Biochemist: This site on a bacterial mercuric resistance operon regulatory protein mixes arginines, a glutamate, hydrophobic side chains and exposed backbone. How does an antibody Fv accommodate them all?

The target is: MSTLTIGQVARRVGIGIETIRFYERKGLIEEPPRRESGYRQYGEGDIERLVFIQHAKTLGFSLKEINELLSIRSRPDANSREIKEIASAKLADIDNKINLLKRMQQTLKKLVDQCPGDGPTCECPILEAMEMDDNGGVKMSD

The starting Fv is: VH: EVQLVESGGGLVQPGGSLRLSCAASGLTFSKDAFRWVRQAPGKGLEWVSLIALVGQTFYADSVKGRFIISRHNSKNILYLQMNSLRAEDTAVYFCARLPDTENPEVWGQGTAVTVSA VL: DIQLTQSPSFLSASVGDRVTITCRASQGIDDDLAWYQQKPGRAPKLLIYAADKLESGVPSRFSGSGSGTVFTLTISSLQPEDFATYYCQQEYHPEGTFGQGTKLEIK

Modelled complex:
């Protein structure tokens, strides 16, 4: 077959039809030409682009960042430094999120360790940490 | 040219397991999507499972949680691990390569699975 | 889940007849409909994809039509080798469900 329907593309890539249409609306892929029936015709270039988008999402890139990566990839004079800069910024962003999650984990671990689990909820340190104190502030200490 | 050959079928008791294999030749396996389709004796075709390009897998409700589709790209082999088999799983199992703009759909010859006490 | 209902389930016809098989989908599936032929003991063979596109090597007496929810397969003049079971399949969702089949036998 010379072209694919939107359903065939969805099955092959492993994404929903609505996701493909969303990417078209956002400009991540071009709206393809239509068949005589009025429905879209997709080629292997569209498959490759969709796979690229899905892999980049798995690595945590936003649609804006993905569009930027696709733009750089299509330029014959592009340098890998441009790609490395985008990926390095994403890595730093991920590192910051990991550190935040580690701090959240340590705080919640302390609260769980402090709660005996056998008293009234009004005396639960976990709930107290989430409640405002009499001064309107959060009581938790790091 | 692309060829698919299934193997691993046979007789198994209810509750047992089998692993079907589908050996592919004449293609770049990692760039392809594949499916399993089965046909019970005297019955119609029933879609079983799909593995897509990005590795996402899909299953018919009748096999969810019991069957696992997978692939080994360097060996060019597609697998269907079938666990907790039931009499209703008795069928000929076909593997098929999904078509693309350069390559037509290809089916294997099928491998028979019989689940009987 | 997209269900496909074929009609008729069984058809008896003579060589040279024109036959039509209908497939109805439980929801709109655009033109994402394929037709297959299967002979006993064989793998299915793709005839029509995208509702009306003839697969390479398939005789021109086969044709498909329809969109949305209702689709037809037509054989304009039956040949002896056309006696088989025919299935529609939706390609709209990854599940790729099949119709129940239409057995075409010689009268």
């Amino acid at each position: 077959m010379s072209t694919l329907t939107i359903g065939q593309v969805a099955r092959r890539v492993g994404i929903g039809i609505e996701t493909i249409r969303f990417y078209e609306r956002k400009g991540l892929i071009e709206e393809p030409p239509r068949r005589e029936s009025g429905y879209r015709q997709y080629g292997e270039g569209d498959i490759e682009r969709l796979v690229f988008i899905q892999h980049a999402k798995t690595l945590g890139f936003s649609l804006k960042e993905i569009n930027e990566l696709l733009s750089i990839r299509s330029r014959p004079d592009a340098n890998s430094r441009e790609i490395k800069e985008i990926a390095s910024a994403k890595l730093a962003d991920i590192d910051n999120k990991i550190n935040l999650l580690k701090r959240m984990q340590q705080t919640l671990k302390k609260l769980v360790d402090q709660c005996p689990g056998d008293g009234p909820t009004c005396e639960c340190p976990i709930l107290e940490a989430m409640e405002m104190d009499d001064n309107g502030g959060v009581k938790m200490s790091d | 040219e692309v060829q698919l050959v299934e193997s691993g079928g046979g007789l198994v008791q209810p509750g047992g397991s089998l692993r079907l294999s589908c050996a592919a030749s004449g293609l770049t396996f990692s760039k392809d999507a594949f499916r399993w389709v089965r046909q019970a004796p005297g019955k119609g075709l029933e879609w079983v499972s799909l593995i897509a390009l990005v590795g996402q897998t899909f299953y018919a409700d009748s096999v969810k949680g019991r069957f696992i589709i997978s692939r080994h790209n360097s060996k060019n082999i597609l697998y269907l691990q079938m666990n907790s088999l039931r009499a209703e799983d008795t069928a000929v199992y076909f593997c098929a390569r999904l078509p693309d703009t350069e390559n037509p759909e290809v089916w294997g010859q099928g491998t028979a699975v019989t689940v009987s006490a | 889940d997209i269900q496909l209902t074929q009609s008729p389930s069984f058809l008896s016809a003579s060589v040279g007849d024109r036959v039509t098989i209908t497939c109805r989908a439980s929801q709109g599936i655009d033109d994402d409909l394929a037709w297959y032929q299967q002979k006993p003991g064989r793998a299915p063979k793709l005839l029509i994809y995208a509702a009306d596109k003839l697969e390479s090597g398939v005789p021109s007496r086969f044709s498909g039509s329809g969109s949305g929810t209702v689709f037809t397969l037509t054989i304009s003049s039956l040949q002896p080798e056309d006696f088989a079971t025919y299935y529609c399949q939706q390609e709209y969702h990854p599940e790729g469900t099949f119709g129940q089949g239409t057995k075409l036998e010689i009268k």

Structural biologist: The starting model sets the heavy chain around target Arg11, Arg12 and Glu44, with light-chain carboxylates facing target Arg11, Arg21 and Arg35. Numbering is sequential along each chain. All structures and binding effects here are model predictions, not experimental findings.

Biochemist: Call the running best the template. How does light-chain K53W affect affinity?

Structural biologist: Predicted affinity decreases. The lysine sits near target Arg35, so removing its positive charge looks attractive, but this candidate has no reliable pose, and the contacts leave the loss unexplained.

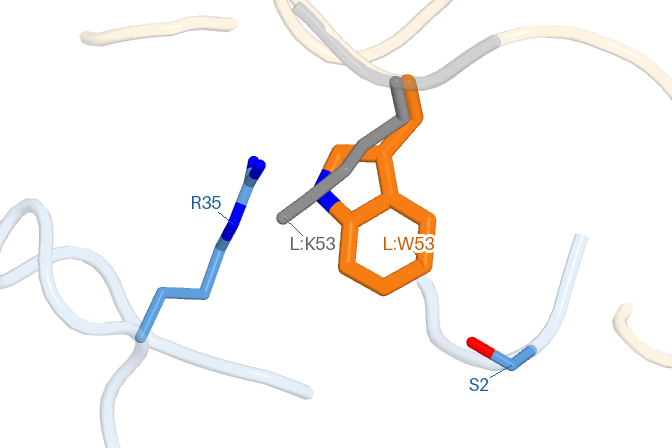
Light-chain K53W is shown with the old side chain gray, the new one orange, and target Ser2 and Arg35 blue. The close-ups each come from a single predicted structure, whose polar contacts are dashed; the description keeps to bonds found in a majority of the models.

Biochemist: Is the candidate with heavy-chain L50S and T101S a weaker or stronger partner?

Structural biologist: Much weaker, the model suggests. The leucine lies against target Arg11, while the threonine touches target Ser2, Thr3, Leu4 and Glu44. The new pose is uncertain; serines may offer too little packing surface, though neither can be blamed alone.

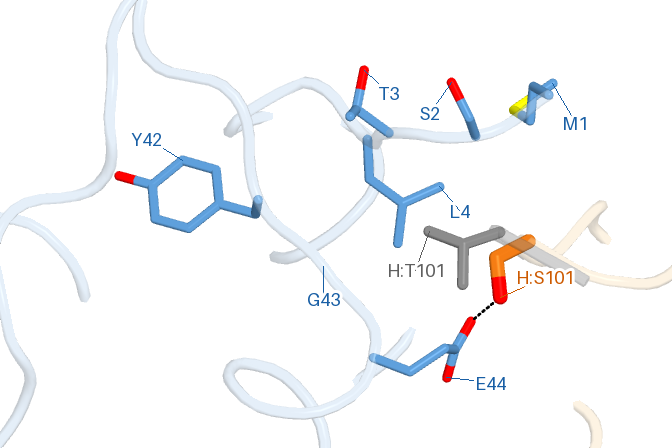
Heavy-chain T101S is shown with target Ser2, Thr3, Leu4 and Glu44.

Biochemist: Suppose light-chain E91R goes in. What happens to binding?

Structural biologist: Predicted binding decreases. The glutamate hydrogen-bonds to target Gln8 and forms a salt bridge with target Arg11. The arginine cannot be placed reliably, but it probably turns that attraction into repulsion.

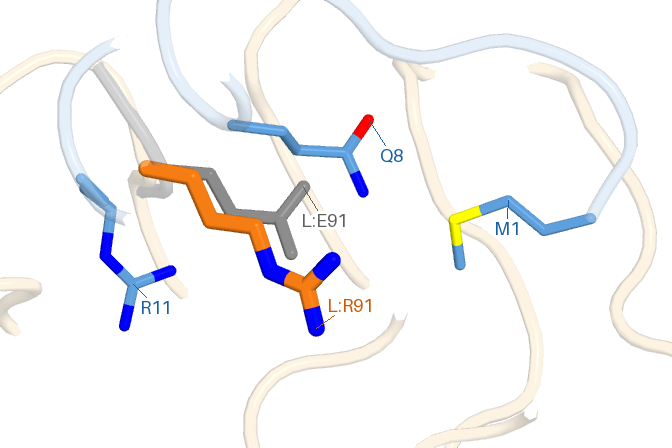
Light-chain E91R is shown with target Gln8 and Arg11.

Biochemist: Do heavy-chain L53F and E102N with light-chain D31G and D32P reduce binding?

Structural biologist: Yes, sharply, in the prediction. Heavy-chain Leu53 meets target Arg12 and Val51, while heavy-chain Glu102 is peripheral. Light-chain Asp31 pairs with target Arg35, and light-chain Asp32 hydrogen-bonds to target Thr5 and Gly7. Glycine and proline lack those polar side chains, a plausible cost, but no dependable pose emerges.

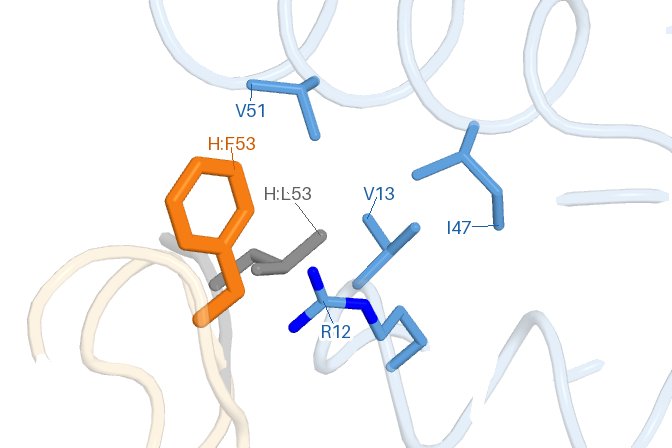
Heavy-chain L53F is shown with target Arg12 and Val51.

Biochemist: Evaluate heavy-chain D32Q, A33D and F58H together with light-chain Y49W.

Structural biologist: Computed affinity decreases. In the template, heavy-chain Asp32 grazes target Arg12 and heavy-chain Ala33 rests against it; the phenylalanine covers target Gly14, and the tyrosine target Met1. With several replacements and an uncertain structure, the cause stays open.

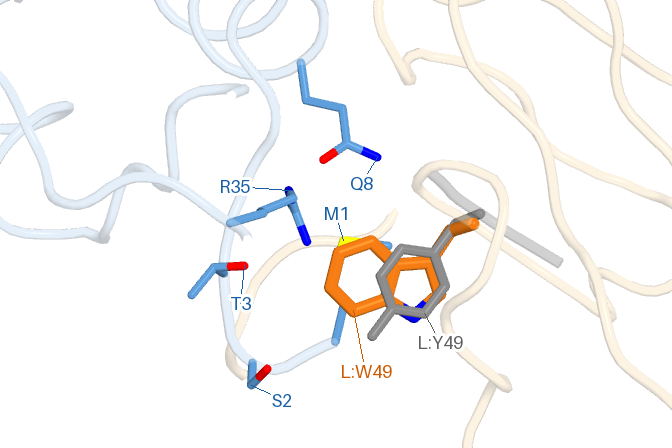
Light-chain Y49W is shown with target Met1, Ser2 and Thr3.

Biochemist: Does heavy-chain F58W alone make a weaker or stronger partner?

Structural biologist: Apparently neither, by prediction, so the template stays. Both rings lie on target Gly14. Glycine leaves its backbone accessible, and either flat aromatic face seems able to cover it.

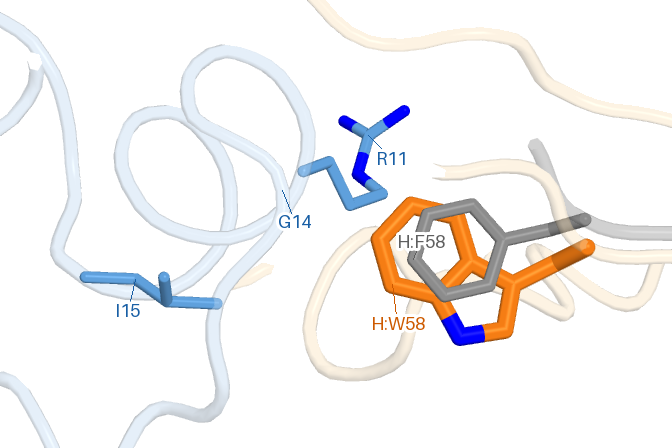
Heavy-chain F58W is shown with target Arg11, Gly14 and Ile15.

Biochemist: What happens to binding with heavy-chain D100S?

Structural biologist: Predicted binding increases greatly, and this becomes the template. The aspartate forms a salt bridge with target Arg12 but also presses against negatively charged target Glu44. Serine only brushes both, and heavy-chain Glu102 gains contact with that glutamate. I infer that a carboxylate at this exact spot costs more in repulsion and lost hydration than its salt bridge repays.

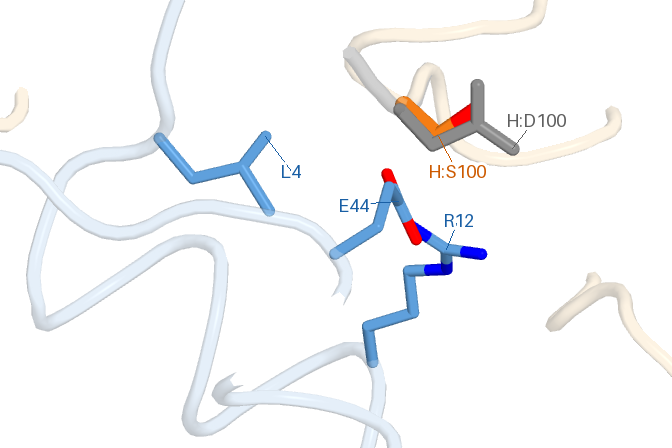
Heavy-chain D100S is shown with target Leu4, Arg12 and Glu44.

Biochemist: Do light-chain D32N and P94H reduce binding?

Structural biologist: No, they increase it in the model, and both join the template. Asparagine keeps the aspartate's hydrogen bonds to target Thr5 and the Gly7 backbone, so those need no charge. Where proline only skims target Arg11, histidine lies against target Gly14 and Ile15. Nearby, heavy-chain Leu98 gains target Arg12 and heavy-chain Val54 loses target Val13. Either replacement could carry the benefit.

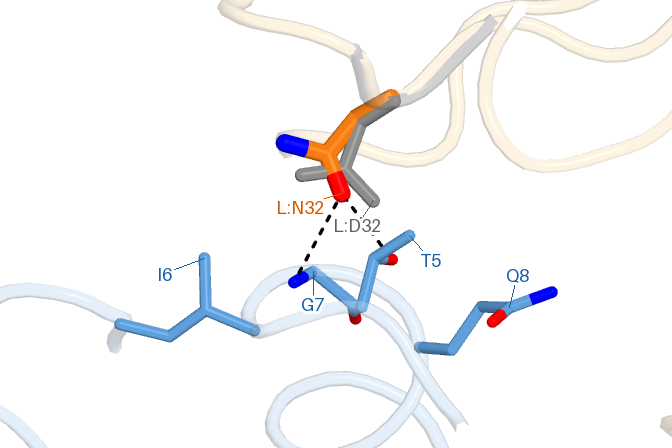
Light-chain D32N is shown with target Thr5 and Gly7.

Biochemist: Assess heavy-chain L53W with light-chain D30I, Y92A and G96Y.

Structural biologist: Predicted affinity falls steeply. Light-chain Asp30 pairs with target Arg21, and light-chain Tyr92 covers target Ile17; their replacements remove a charge and a ring. Meanwhile, tryptophan near target Arg12 and Val51 and tyrosine near target Arg11 might crowd the interface. Without a trustworthy pose, that remains conjecture.

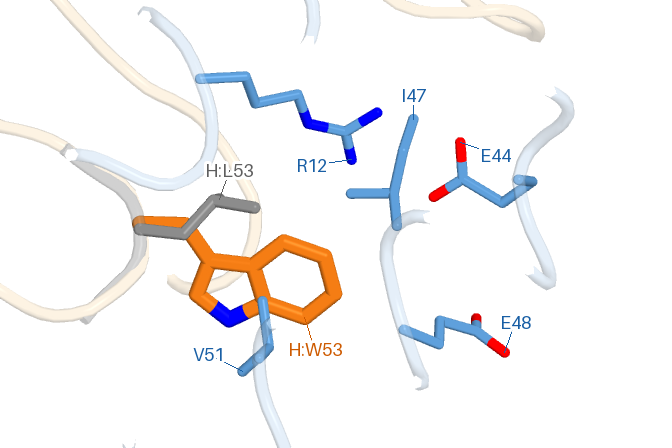
Heavy-chain L53W is shown with target Arg12, Ile47 and Val51.

Biochemist: Is the candidate with heavy-chain Q56N, P99L and T101P plus light-chain D30E weaker or stronger?

Structural biologist: Stronger, the model suggests, and all four enter the template. Asparagine hydrogen-bonds to the backbone of target Gly14, which glutamine hardly reaches. Leucine contacts target Leu4, where the old proline met target Met1. The new proline gives up threonine's hydrogen bonds to target Glu44, but nestles among target Leu4, Gly43, Glu44 and Ile47 and makes a backbone hydrogen bond with target Ser2. The light-chain glutamate preserves contacts with target Arg21 and Tyr39.

Elsewhere, heavy-chain Asp32 gains a salt bridge with target Arg12 and heavy-chain Val54 a backbone hydrogen bond with target Val13, while light-chain Tyr49 loses its hold on the target's N-terminus. Better nonpolar fit and backbone pairing may explain the gain, but no replacement is isolated.

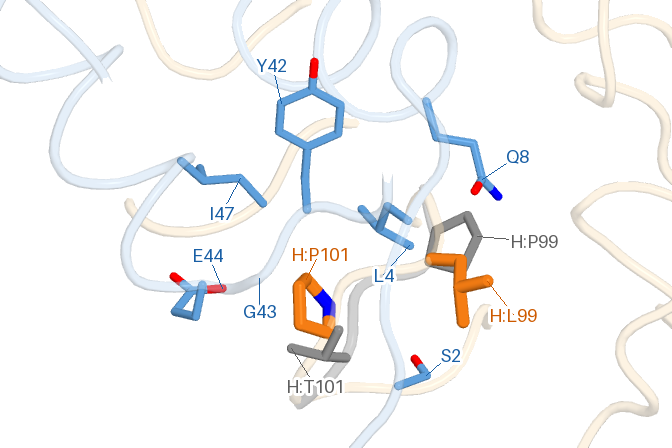
Heavy-chain T101P and P99L are shown with target Ser2, Leu4, Gly43, Glu44 and Ile47.

Biochemist: If I introduce light-chain D31N and H93S, what happens?

Structural biologist: Predicted binding stays put, as does the template. Asparagine keeps contact with target Tyr39 but loses the salt bridge to target Arg35. Serine's backbone hydrogen-bonds to target Arg11, which histidine scarcely meets. The gains and losses may cancel.

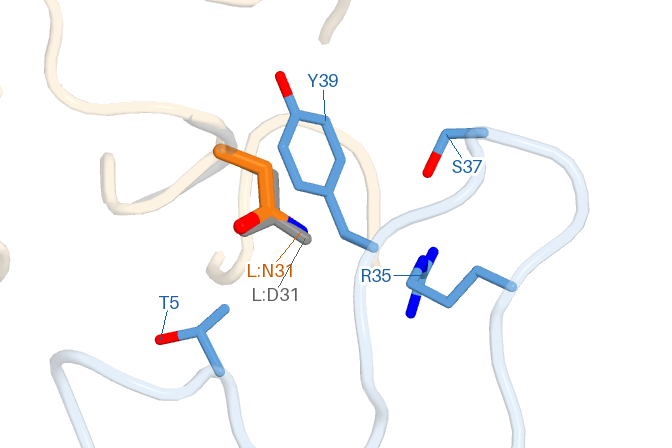
Light-chain D31N is shown with target Thr5, Arg35 and Tyr39.

Biochemist: Do heavy-chain F58L and light-chain Y49L reduce binding?

Structural biologist: Yes, they are predicted to. Heavy-chain Leu58 fails to maintain the ring's contact with target Gly14, while light-chain position 49 is marginal before and after. The backbone bond between heavy-chain Val54 and target Val13 also disappears. Since tryptophan is tolerated, a large ring over target Gly14 may matter, though the light-chain replacement could contribute.

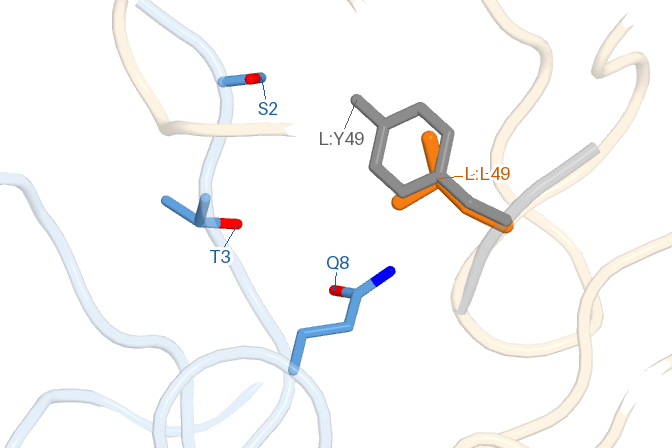
Light-chain Y49L is shown with target Ser2, Thr3 and Gln8.

Biochemist: Evaluate heavy-chain A52S with light-chain E91D.

Structural biologist: There is no discernible effect on computed affinity, so neither is kept. Serine adds a hydrogen bond to the backbone of target Val13, but heavy-chain Val54 loses its own. The shorter aspartate touches target Arg11 without glutamate's salt bridge or its bond to target Gln8. Perhaps nearby negative charge suffices, or the serine compensates.

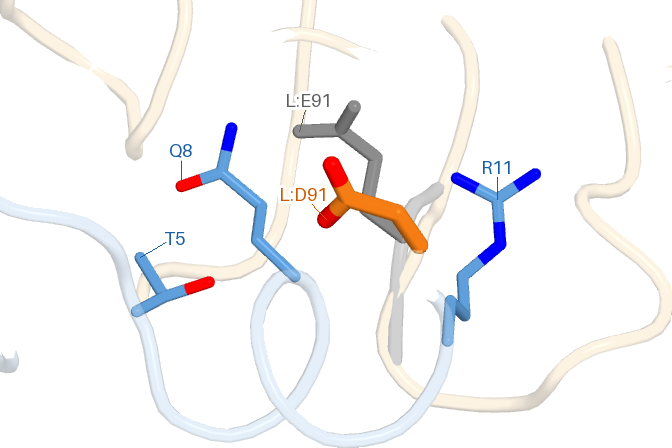
Light-chain E91D is shown with target Gln8 and Arg11.

Biochemist: Do heavy-chain V54F and L99V with light-chain E30F and Y49S make a weaker or stronger partner?

Structural biologist: Weaker, according to the model. Heavy-chain Phe54 reaches target His55 but loses valine's backbone bond to target Val13. Light-chain Phe30 lies against target Arg21 without a salt bridge. Heavy-chain Val99 still meets target Leu4, and light-chain Ser49 stays peripheral. The added aromatic surface seemingly fails to repay the lost polar interactions.

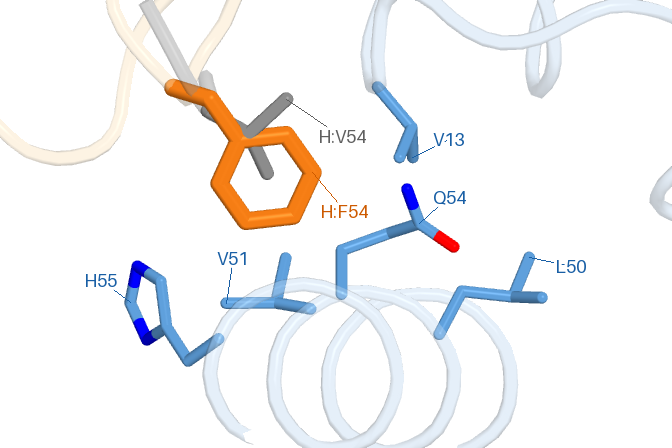
Heavy-chain V54F is shown with target Val13, Val51, Gln54 and His55.

Biochemist: What happens if heavy-chain R35S and L98F go in?

Structural biologist: Modelled binding is about the same, and the template stands. Serine removes a positive charge near target Arg11 and makes no lasting contact, while phenylalanine extends leucine's packing from target Arg11 to Arg12. Both look helpful, so the contacts don't explain the lack of gain.

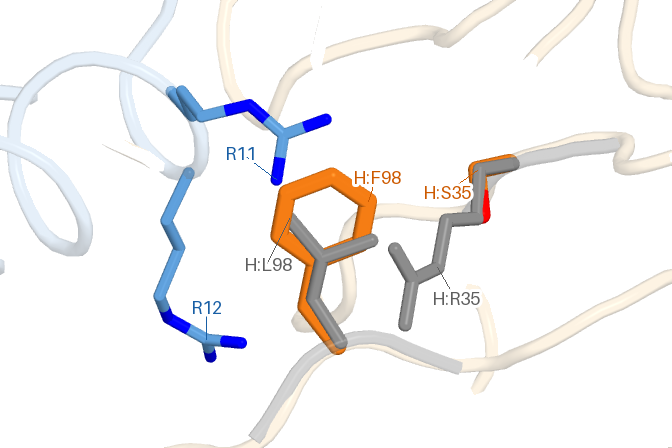
Heavy-chain L98F and R35S are shown with target Arg11 and Arg12.

Biochemist: Do heavy-chain L98E and light-chain Y92V reduce binding?

Structural biologist: Yes, predicted binding drops. Glutamate trades leucine's packing against target Arg11 for a salt bridge, and valine, though smaller than tyrosine, still touches target Ile17. Stripping water from a carboxylate may cost too much, or the lost ring may matter.

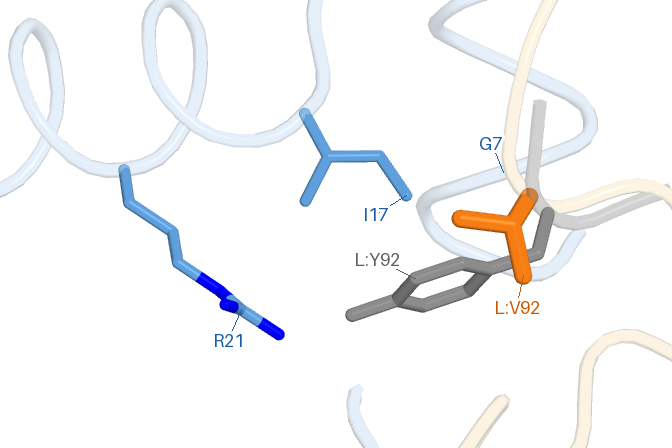
Light-chain Y92V is shown with target Gly7, Ile17 and Arg21.

Biochemist: How do light-chain A50Q and E91Q affect affinity?

Structural biologist: Expected affinity decreases. Light-chain Gln50 adds hydrogen bonds to target Thr3 and Gln8. Light-chain Gln91 keeps its bond to target Gln8 but loses the salt bridge with target Arg11, and heavy-chain Leu99 slips off target Leu4. A preference for negative charge at light-chain position 91 would fit the arginine, aspartate and glutamine candidates, although only arginine appears alone.

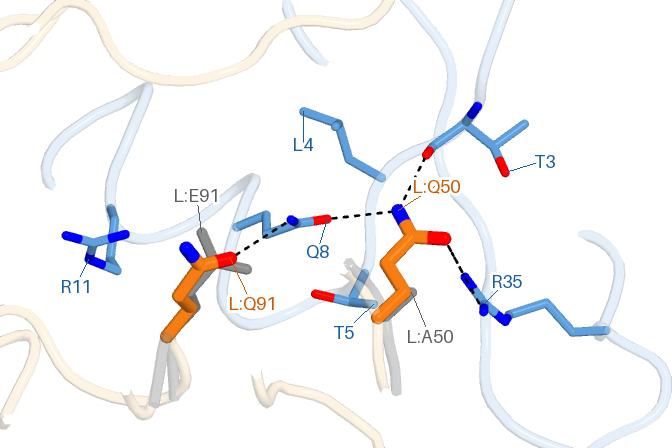
Light-chain A50Q and E91Q are shown with target Thr3, Gln8, Arg11 and Arg35.

Biochemist: Which design is best overall?

Structural biologist: The template carrying heavy-chain Q56N, P99L, D100S and T101P with light-chain D30E, D32N and P94H. It is predicted to bind far better than the start, with a confidently modelled interface.

Its sequence is: VH: EVQLVESGGGLVQPGGSLRLSCAASGLTFSKDAFRWVRQAPGKGLEWVSLIALVGNTFYADSVKGRFIISRHNSKNILYLQMNSLRAEDTAVYFCARLLSPENPEVWGQGTAVTVSA VL: DIQLTQSPSFLSASVGDRVTITCRASQGIEDNLAWYQQKPGRAPKLLIYAADKLESGVPSRFSGSGSGTVFTLTISSLQPEDFATYYCQQEYHHEGTFGQGTKLEIK

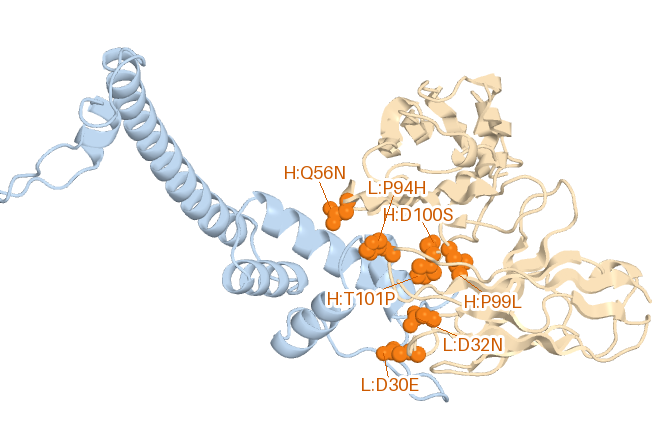
The final complex is shown with the target pale blue, the binder pale orange and the side chains that differ from the start as orange spheres.

Biochemist: So what does this target want from a binder?

Structural biologist: The predictions most clearly favor small, neutral serine over aspartate at heavy-chain position 100, between target Arg12 and Glu44. From grouped replacements, they favor nonpolar heavy-chain Leu99 and Pro101 around target Leu4, and hydrogen-bonding amides at heavy-chain Asn56 and light-chain Asn32. Around target Gly14, they favor light-chain His94 and phenylalanine or tryptophan at heavy-chain position 58. Acids seem to suit light-chain positions 30 and 91, facing target Arg21 and Arg11.

They disfavor arginine at light-chain position 91 and tryptophan at light-chain position 53. Less certainly, they discourage enlarging heavy-chain Leu53 or Val54, shrinking heavy-chain Leu50 or light-chain Tyr92, and adding a carboxylate merely because a target arginine is near.